The target is the ribosomal processing cysteine protease Prp, from Bacillota.

Target sequence: MTKVRFYQNDQGEILGFQTVGHAGYAQSGEDIVCAGISALVTNALNSIERFTKDDLEIQCDEAKGIIRMKMKGKRSKEAQLLLQSLRLGLESIEEEHGRYIKVSFKEV

Starting nanobody, numbered sequentially from its first residue: EVQLVESGGGLVQTGDSLRLSCAASGSNIFIGLNAWFRQAPGKQRELVARVDFIGGKFYADFAKVRFTISRDTAKQTVYLQMSSLRPEDTAVYYCAVARGHTDYWGQGTQVTVSS

Backbone model:
């Protein structure tokens, strides 16, 4: 199961997200869902890097299967739109494949 | 622009271990697919291992037991840990990053496994 937690401020801006999941050899069905999650996430992050001046910080704990993305400094409207689009896509996957993905939010 | 430099290759004996490193400069290499390929003389380049952004890993059949792909974001480095090396593992090993519709390749590092 992949768990995705978005972090928001009190104004509803997405500050970043964390993914936690078993990144081992795939079980049937879980491979496809994990590939979809990875595709949506990387498209969103590549789009932010290519189409905005916003900075991203990415940290990986390979042993624990934890990936963190944090917005550094200014948070543009364009980056927020791309992160909201990512959220929509992940929630859509969760709706069909909720045994393989959970999406949550935390105000910080 | 991403630049990739492999290191850690060399001449070793059957049964030895090696860790290959792929150091990146430029943007975050982990936003995408990170992979190791190898090419022996007179053969086609073949996938060894890959890891996606969320840590999903795939290994070629010859690598599943003996090799491990991993990443270190602080060093912007992708690793290939190779154990129980055999003469048939002799090849040039390349790291690659696929992101944003662009593939980046290193120049390769030679691994030679003697009897």
């Amino acid at each position: 199961m992949t768990k995705v937690r978005f972090y928001q401020n009190d104004q509803g801006e997405i500050l970043g997200f964390q993914t936690v999941g078993h990144a081992g050899y795939a079980q049937s069905g879980e491979d496809i869902v994990c590939a979809g999650i990875s595709a949506l996430v990387t498209n969103a992050l590549n789009s932010i890097e290519r189409f905005t001046k916003d900075d991203l910080e990415i940290q990986c704990d390979e042993a624990k299967g934890i990936i963190r993305m944090k917005m550094k400094g200014k948070r543009s409207k364009e980056a927020q739109l791309l992160l909201q689009s990512l959220r929509l896509g992940l929630e859509s996957i969760e709706e069909e494949h909720g045994r393989y993905i959970k999406v949550s939010f935390k105000e910080v | 622009e991403v630049q990739l430099v492999e290191s850690g290759g060399g001449l070793v004996q059957t049964g030895d271990s090696l860790r290959l490193s792929c150091a990146a400069s430029g943007s975050n290499i982990f936003i995408g697919l990170n992979a190791w390929f190898r090419q022996a003389p007179g053969k086609q380049r073949e996938l060894v291992a890959r890891v996606d952004f969320i840590g999903g890993k795939f290994y070629a059949d010859f690598a599943k037991v003996r090799f491990t792909i991993s990443r270190d974001t602080a060093k912007q480095t992708v690793y290939l840990q190779m154990s129980s090396l055999r003469p048939e593992d002799t090849a040039v090993y390349y790291c690659a990053v696929a992101r944003g519709h662009t593939d980046y390749w290193g120049q390769g590092t030679q691994v030679t496994v003697s009897s």

Every pose and every verdict on binding below comes from structure prediction; nothing has been measured at the bench.

Does the binder bind the target better with D52S and R99L? The starting nanobody is the first incumbent, the design each candidate has to beat. Its Asp52, in CDR2, rests against the target's Ser38. Its Arg99, in CDR3, hydrogen-bonds to the target's Asn46 and forms a salt bridge with Glu49. No: the candidate is predicted to bind far worse, and the incumbent stays. The model finds no pose it trusts, so the new contacts are unknown. Leucine has no charge to pair with Glu49, which probably hurts, though D52S may share the blame.

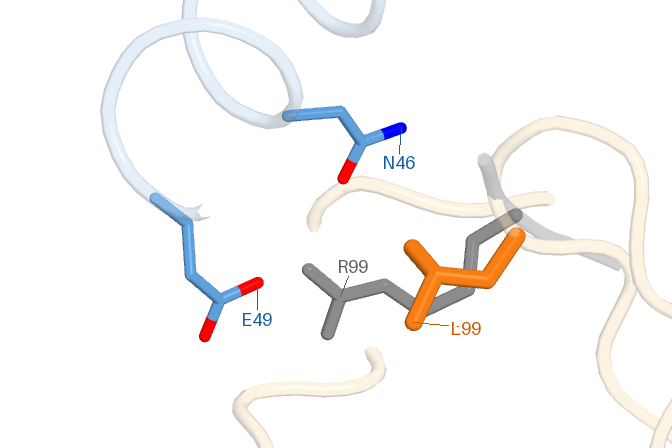
R99L laid onto the incumbent's pose, near target residues Asn46 and Glu49, with the old side chain gray, the new one orange and the target's residues blue. In every panel, a dashed line is a polar contact in that particular model; some don't hold up in repeat predictions, and the text doesn't count them.

Describe how the candidate with N28I and G32Y binds the target compared with the incumbent. Both replacements are in CDR1. Asn28 lies against the target's Ile58, while Gly32 makes only slight contact with Thr42. The candidate is predicted to bind much more weakly, and the incumbent is kept. No reliable placement emerges, so there are no new contacts to read. One plausible factor is size: tyrosine is far bulkier than glycine, which has no side chain at all. The pair doesn't show which replacement matters more.

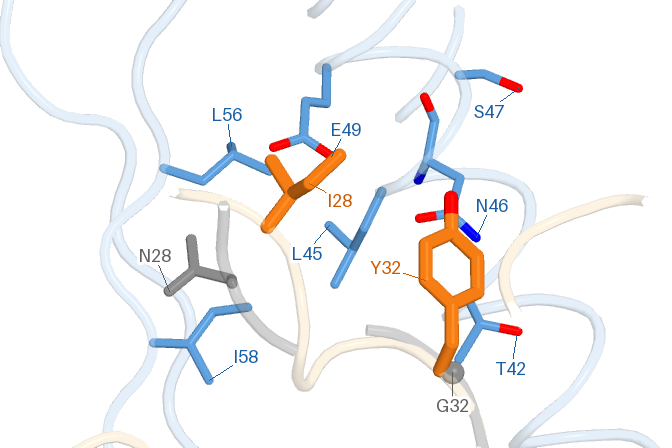
N28I and G32Y laid onto the incumbent's pose, with target residues Thr42, Leu45, Asn46, Ser47, Glu49, Leu56 and Ile58.

Hypothetically, would N28S and I31F make this binder worse at binding the target or better? Asn28 touches the target's Ile58. Its CDR1 neighbor Ile31 sits against Thr42, Leu45 and Ile58, a largely greasy patch. Worse, and by a wide margin, according to the prediction; the incumbent holds. The modelled pose is too uncertain to give contacts. Phenylalanine is as water-shy as isoleucine but larger and flatter, so the trouble may be one of fit rather than greasiness.

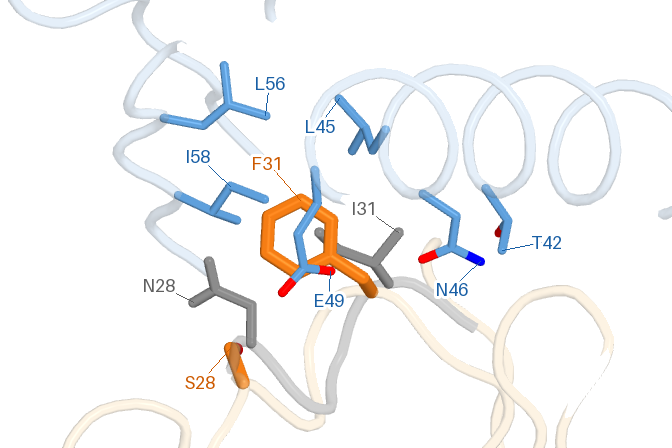
N28S and I31F, with target residues Thr42, Leu45, Asn46, Glu49, Leu56 and Ile58.

Does the binder bind the target better with I31V and K57T? Ile31 again offers its contacts with the target's Thr42, Leu45 and Ile58. Lys57, in CDR2, only grazes Tyr25 and Glu62. No, the candidate is predicted to be far worse, and neither replacement is carried forward. The model can't place it with confidence. Valine is slightly smaller than isoleucine, and threonine lacks lysine's positive charge, so either loss could contribute; the contacts can't separate them.

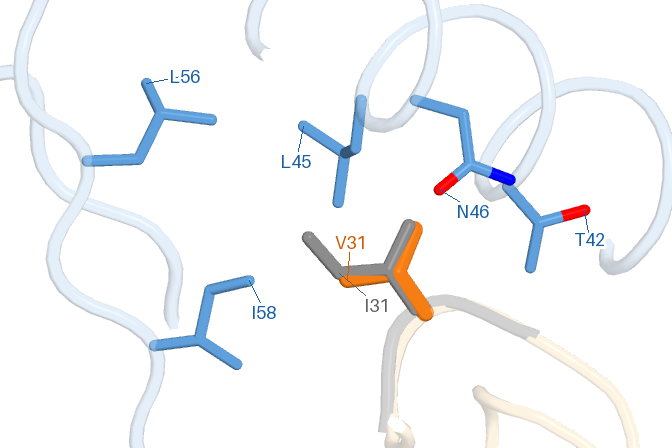
I31V, with target residues Thr42, Leu45, Asn46, Leu56 and Ile58.

Describe how the candidate with N28L and I31V binds compared with the incumbent. This pair makes one CDR1 side chain greasier and trims another. In the incumbent, Asn28 and Ile31 both touch the target's Ile58, and Ile31 also reaches Thr42 and Leu45. The candidate is expected to bind far more weakly, so the incumbent remains. Its interface can't be read from the uncertain model. Leucine gives up asparagine's polar group, which may cost something here, but the two effects stay tangled.

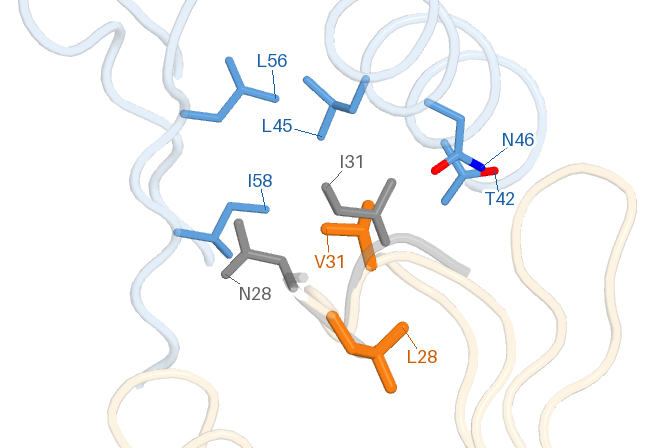
N28L and I31V laid onto the incumbent's pose, with target residues Thr42, Leu45, Asn46, Leu56 and Ile58.

Hypothetically, would I31S and K57V make this binder better or worse? Ile31 supplies greasy contact with the target's Leu45 and Ile58, and also touches Thr42. Lys57 lies at the edge, lightly touching Tyr25 and Glu62. Worse, and heavily so, by the model's estimate; the incumbent is unchanged. No dependable pose comes back. Serine is small and polar, a poor substitute for isoleucine against greasy neighbors, and that is a likely part of the loss.

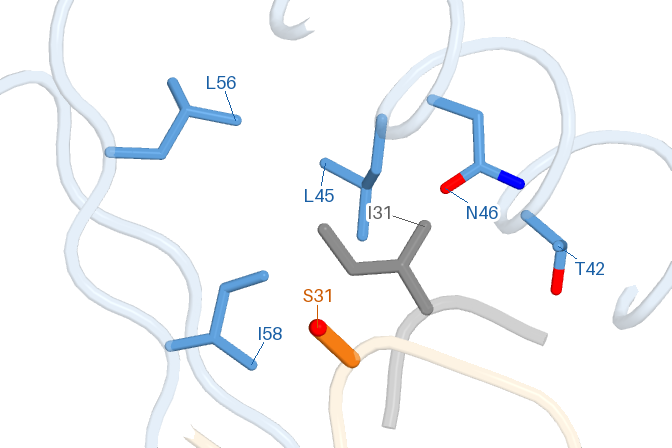
I31S, with target residues Thr42, Leu45, Asn46, Leu56 and Ile58.

Does the binder bind the target better with I31V and D52N? Here Ile31 and its contacts with the target's Thr42, Leu45 and Ile58 are paired with Asp52, which rests on Ser38. No: binding is predicted to be far worse, and the incumbent stays in place. The model doesn't commit to a new interface. Asparagine is close to aspartate in size but carries no charge, so the missing charge may matter. The slimmer valine is an equally open explanation.

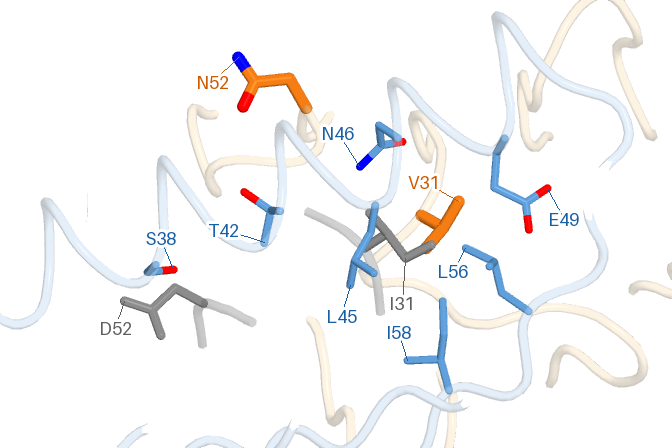
I31V and D52N, with target residues Ser38, Thr42, Leu45, Asn46, Glu49, Leu56 and Ile58.

Describe how the candidate with F53Y and I54V binds compared with the incumbent. These are CDR2 neighbors. Phe53 has the broadest reach in the interface, covering the target's Phe17, Val41, Thr42, Leu45, Ile58 and Ile67, while its backbone hydrogen-bonds to Ser38. Ile54 sits against Cys34, Ile37 and Ser38. The candidate is predicted to bind more weakly, and both replacements are dropped. Its contacts can't be stated with confidence. Tyrosine brings a polar hydroxyl into mostly greasy surroundings, which may be unwelcome.

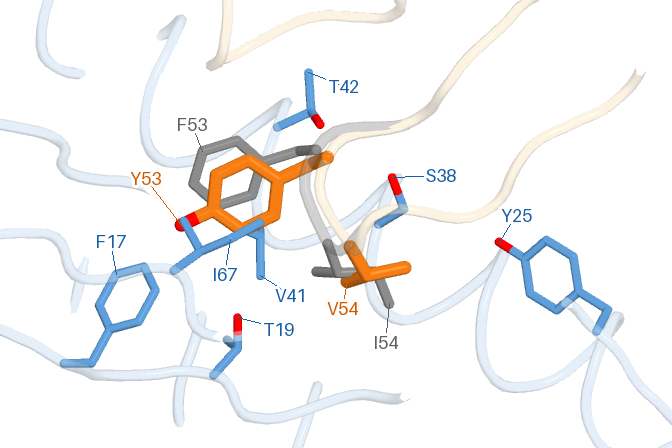
F53Y and I54V, with target residues Phe17, Thr19, Tyr25, Ser38, Val41, Thr42 and Ile67.

Hypothetically, would G32D and Y59F make this binder worse or better? Gly32 has only a light touch on the target's Thr42. Tyr59, in CDR2, rests against the target's Tyr25. Worse, the prediction says, and the incumbent keeps its place. The model settles on no firm pose. Y59F keeps the aromatic ring and removes only a hydroxyl, whereas G32D adds both bulk and negative charge. The second looks the harsher change, but the pair doesn't prove it.

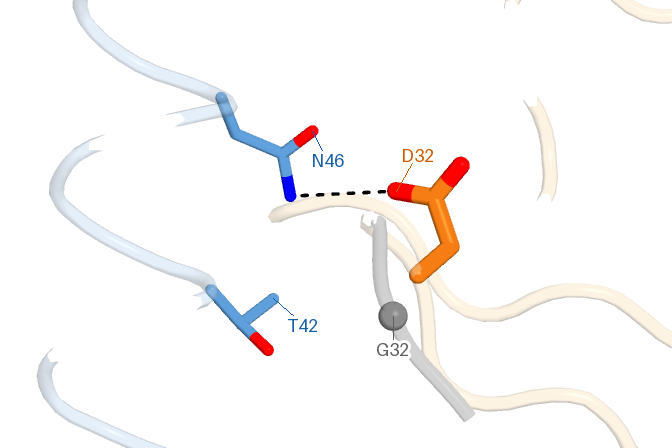
G32D, with target residues Thr42 and Asn46.

Does the binder bind the target better with D52S and Y59K? Both positions are in CDR2: Asp52 lies on the target's Ser38, and Tyr59 on its Tyr25. No, binding is predicted to be worse, and the incumbent stands. There is no trustworthy picture of the new contacts. Lysine trades an aromatic ring for a flexible, charged chain, so it probably makes a poorer partner for Tyr25. Serine also removes the charge at position 52, so neither replacement can be singled out.

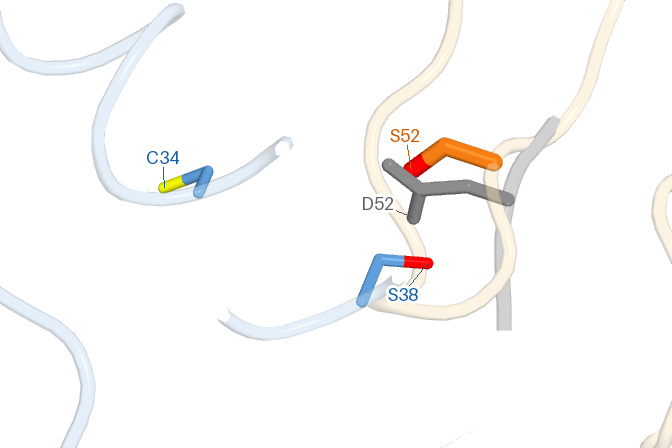
D52S laid onto the incumbent's pose, with target residues Cys34 and Ser38.

Describe how the candidate with S27N and G32H binds compared with the incumbent. Both CDR1 residues play minor parts at this stage: Ser27 has a faint contact with the target's Glu49, and Gly32 with Thr42. The candidate is modelled as the weaker binder, and the incumbent is retained. The predicted pose is again too unsure to describe. Each replacement is larger than the residue it removes, so crowding is one possible cause even where little contact is lost.

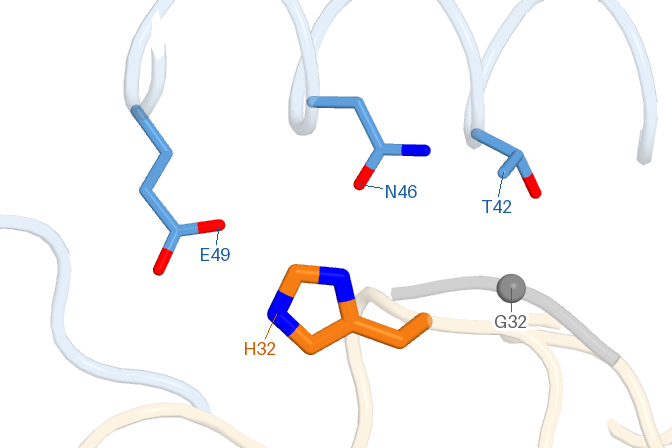
G32H, with target residues Thr42, Asn46 and Glu49.

Hypothetically, would S27N and I31F make this binder better or worse? Ser27 barely meets the target's Glu49; Ile31 has the fuller set of contacts, with Thr42, Leu45 and Ile58. Worse, as far as the prediction can tell, and nothing changes in the incumbent. No confident interface is modelled. Phenylalanine keeps the greasy character but not the size or shape of isoleucine, which may disturb this contact. S27N could add to the loss.

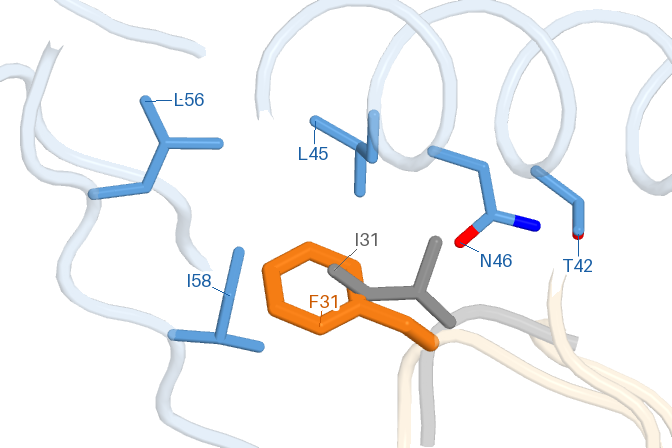
I31F, with target residues Thr42, Leu45, Asn46, Leu56 and Ile58.

Does the binder bind the target better with I31V and G32Y? These neighbors both touch the target's Thr42, Gly32 only lightly, and Ile31 also meets Leu45 and Ile58. No, the candidate is predicted to bind far worse, so the incumbent survives. Its placement is unresolved. The pair shrinks one side chain and adds a large ring right beside it, a shift in bulk that may not suit this surface.

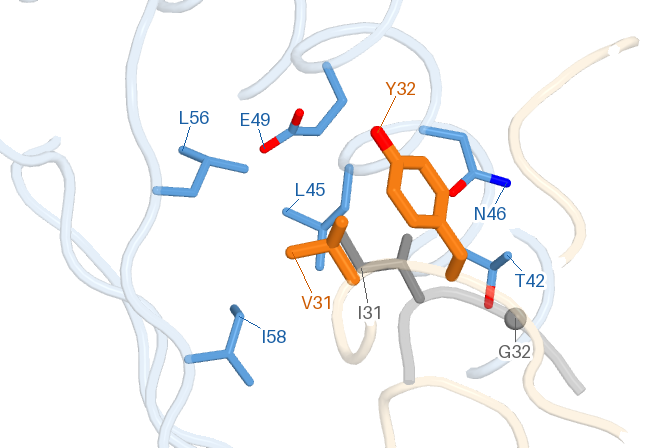
I31V and G32Y, with target residues Thr42, Leu45, Asn46, Glu49, Leu56 and Ile58.

Describe how the candidate with N28F and I54Y binds compared with the incumbent. Asn28 touches the target's Ile58 from CDR1, and Ile54 meets Cys34, Ile37 and Ser38 from CDR2. The candidate is predicted to bind much more weakly, and the incumbent goes on unaltered. The model offers no contacts worth trusting. Both replacements put in large aromatic rings, which may be too big for places held by smaller side chains.

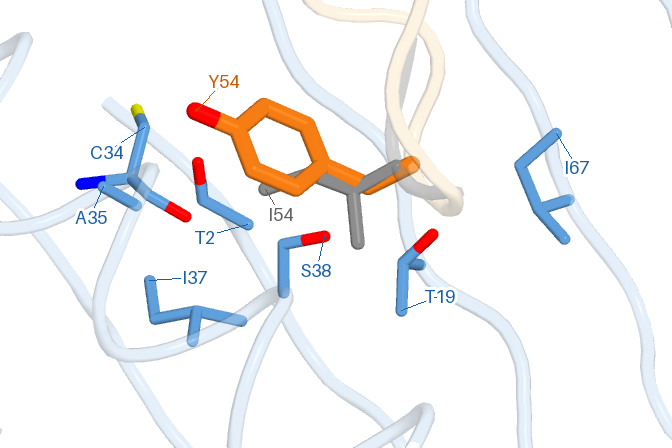
I54Y laid onto the incumbent's pose, with target residues Thr2, Thr19, Cys34, Ala35, Ile37, Ser38 and Ile67.

Hypothetically, would F53I and G100Y make this binder worse or better? Phe53 covers the target's Phe17, Val41, Thr42, Leu45, Ile58 and Ile67, with a backbone hydrogen bond to Ser38. Gly100, in CDR3, barely reaches Asn46. Better, and by a large margin, in the prediction: both replacements are carried forward in a new incumbent. Ile53 has a smaller footprint, on Ser38 and Val41, while Tyr100 lies against Asn46 and Arg50. Asp52 also gains a hydrogen bond to Ser38. Tyrosine's added surface may help, but the contacts don't explain why losing so much of Phe53's reach is tolerated, and the credit can't be divided.

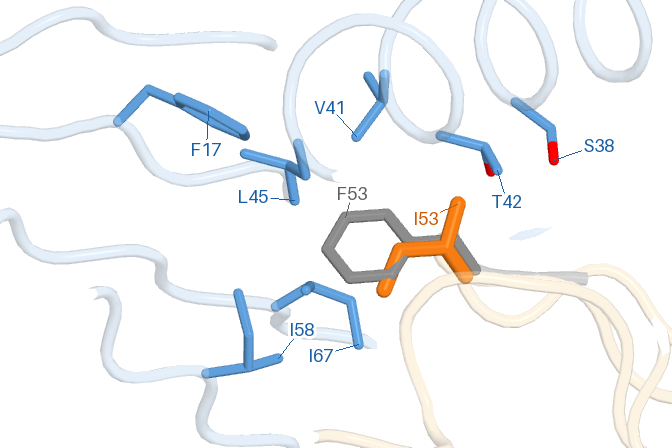
F53I, with target residues Phe17, Ser38, Val41, Thr42, Leu45, Ile58 and Ile67.

Does the binder bind the target better with G56S and Y100T? In the new incumbent, Gly56, in CDR2, only brushes the target's His22, and Tyr100 rests on Asn46 and Arg50. Yes, it is predicted to bind better, and both replacements join F53I in the incumbent. Thr100 now contacts Asn43 and hydrogen-bonds to it, while Ser56 just grazes Cys34. In CDR1, Ser27 and the backbone of Asn28 gain hydrogen bonds to Glu49, and Phe30 reaches Ile58. There are costs: Asp52 loses its hydrogen bond to Ser38, Ile54 its contact with Ser38, and Thr73 its packing against Cys60. The new polar contacts probably outweigh these, though the pair leaves the credit shared.

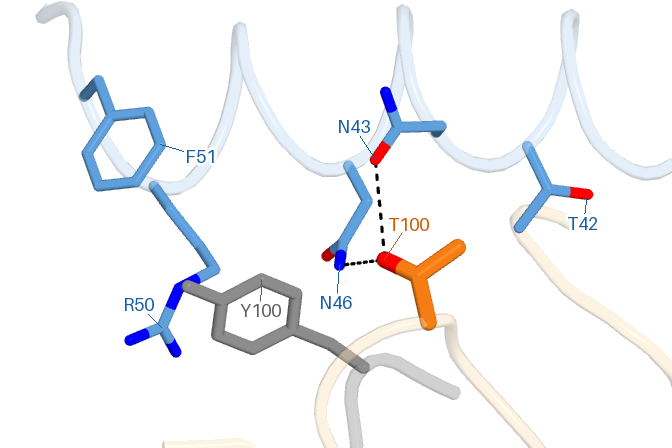
Y100T, with target residues Thr42, Asn43, Asn46, Arg50 and Phe51.

Describe how the candidate with N28W and I54Q binds compared with the incumbent. Asn28 now has its backbone hydrogen bond to the target's Glu49 as well as its contact with Ile58. Ile54 sits against Thr19, Cys34 and Ile37. The candidate is predicted to bind far more weakly, and the incumbent is kept. Its pose is not dependable. Glutamine is polar where isoleucine is greasy, a likely handicap beside Ile37, while tryptophan adds great bulk at position 28.

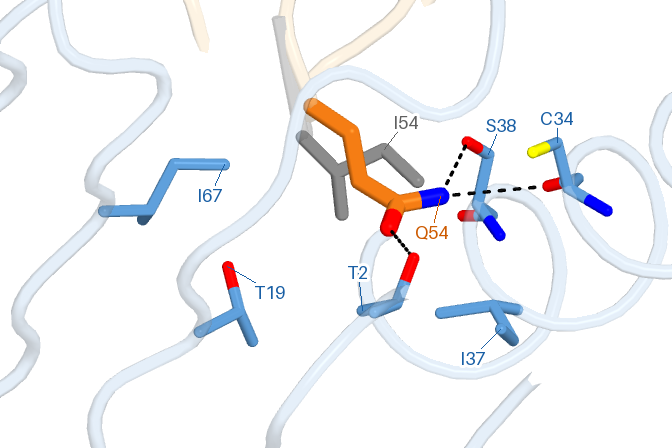
I54Q, with target residues Thr2, Thr19, Cys34, Ile37, Ser38 and Ile67.

Hypothetically, would I53A and I54S make this binder better or worse? Ile53 touches the target's Ser38 and Val41; Ile54 touches Thr19, Cys34 and Ile37. Worse, with a large predicted drop, and the incumbent is untouched. The model finds no convincing arrangement. Alanine and serine are both much smaller than isoleucine, so the loop probably gives up greasy contact at two adjacent points.

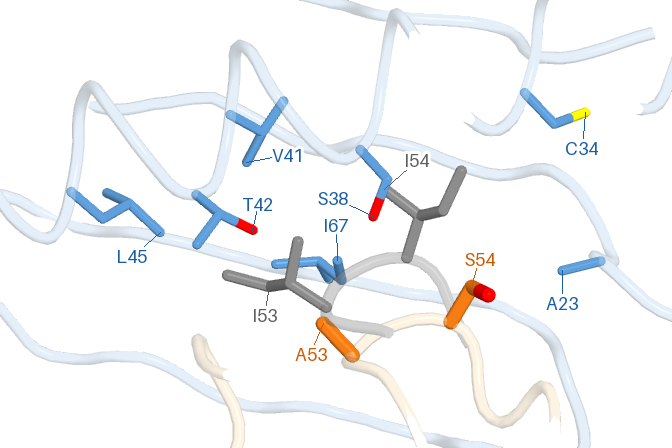
I53A and I54S, with target residues Ala23, Cys34, Ser38, Val41, Thr42, Leu45 and Ile67.

Does the binder bind the target better with I31P and R99L? Ile31 now meets the target's Leu45, Asn46, Glu49 and Ile58. Arg99 packs on and hydrogen-bonds to Asn46, and keeps its salt bridge with Glu49. No, binding is predicted to be far worse, and the incumbent stays. No sound pose is available. Leucine can't replace arginine's charge opposite Glu49, a probable loss, and proline's rigid ring may add to it.

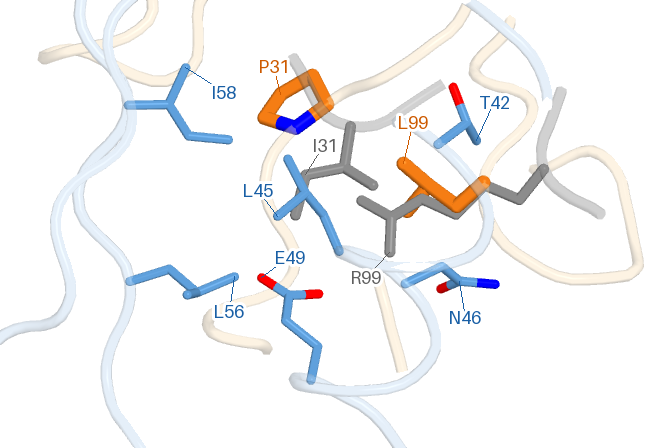
I31P and R99L laid onto the incumbent's pose, with target residues Thr42, Leu45, Asn46, Glu49, Leu56 and Ile58.

The overall best is therefore the incumbent carrying F53I, G56S and G100T relative to the start, and it is predicted to bind far better than the starting nanobody.

Final nanobody: EVQLVESGGGLVQTGDSLRLSCAASGSNIFIGLNAWFRQAPGKQRELVARVDIIGSKFYADFAKVRFTISRDTAKQTVYLQMSSLRPEDTAVYYCAVARTHTDYWGQGTQVTVSS

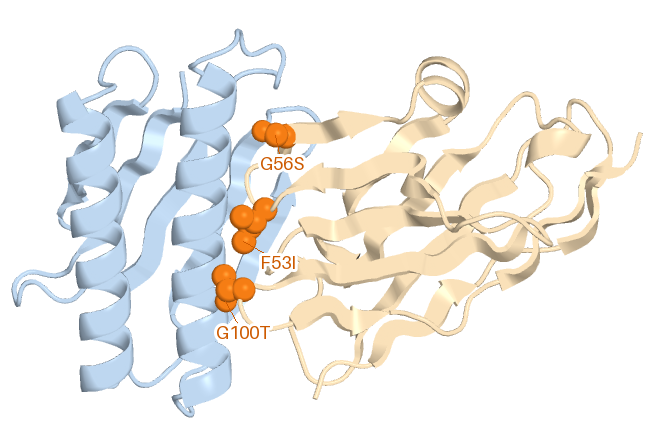
The whole final complex, with the target pale blue, the binder pale orange and the side chains that differ from the start as orange spheres.

What does this target want from a binder? The predictions favor greasy, mid-sized side chains in the middle of the interface. Isoleucine at 31 meets Leu45 and Ile58, and every candidate replacing it with valine, phenylalanine, serine or proline falls behind. Isoleucine at 54 meets Cys34 and Ile37, and valine, tyrosine, glutamine and serine all fail there. At 53, isoleucine appears in the best design, while candidates with tyrosine or alanine lose.

Around that core, the predictions favor polar and charged partners. Arg99 answers Glu49 and Asn46, and both candidates with leucine there do badly. Thr100 meets Asn43, and His101 hydrogen-bonds to Asn46 and Arg50. At the other edge, Lys57 and Arg71 pair with Glu62, while Thr73 hydrogen-bonds to the backbone of Cys60.

The predictions also favor keeping Asn28, Gly32, Asp52 and Tyr59, and avoiding bulk at 32 or loss of charge at 52. These lessons keep some doubt, because every candidate carries two replacements and no position is ever tested alone.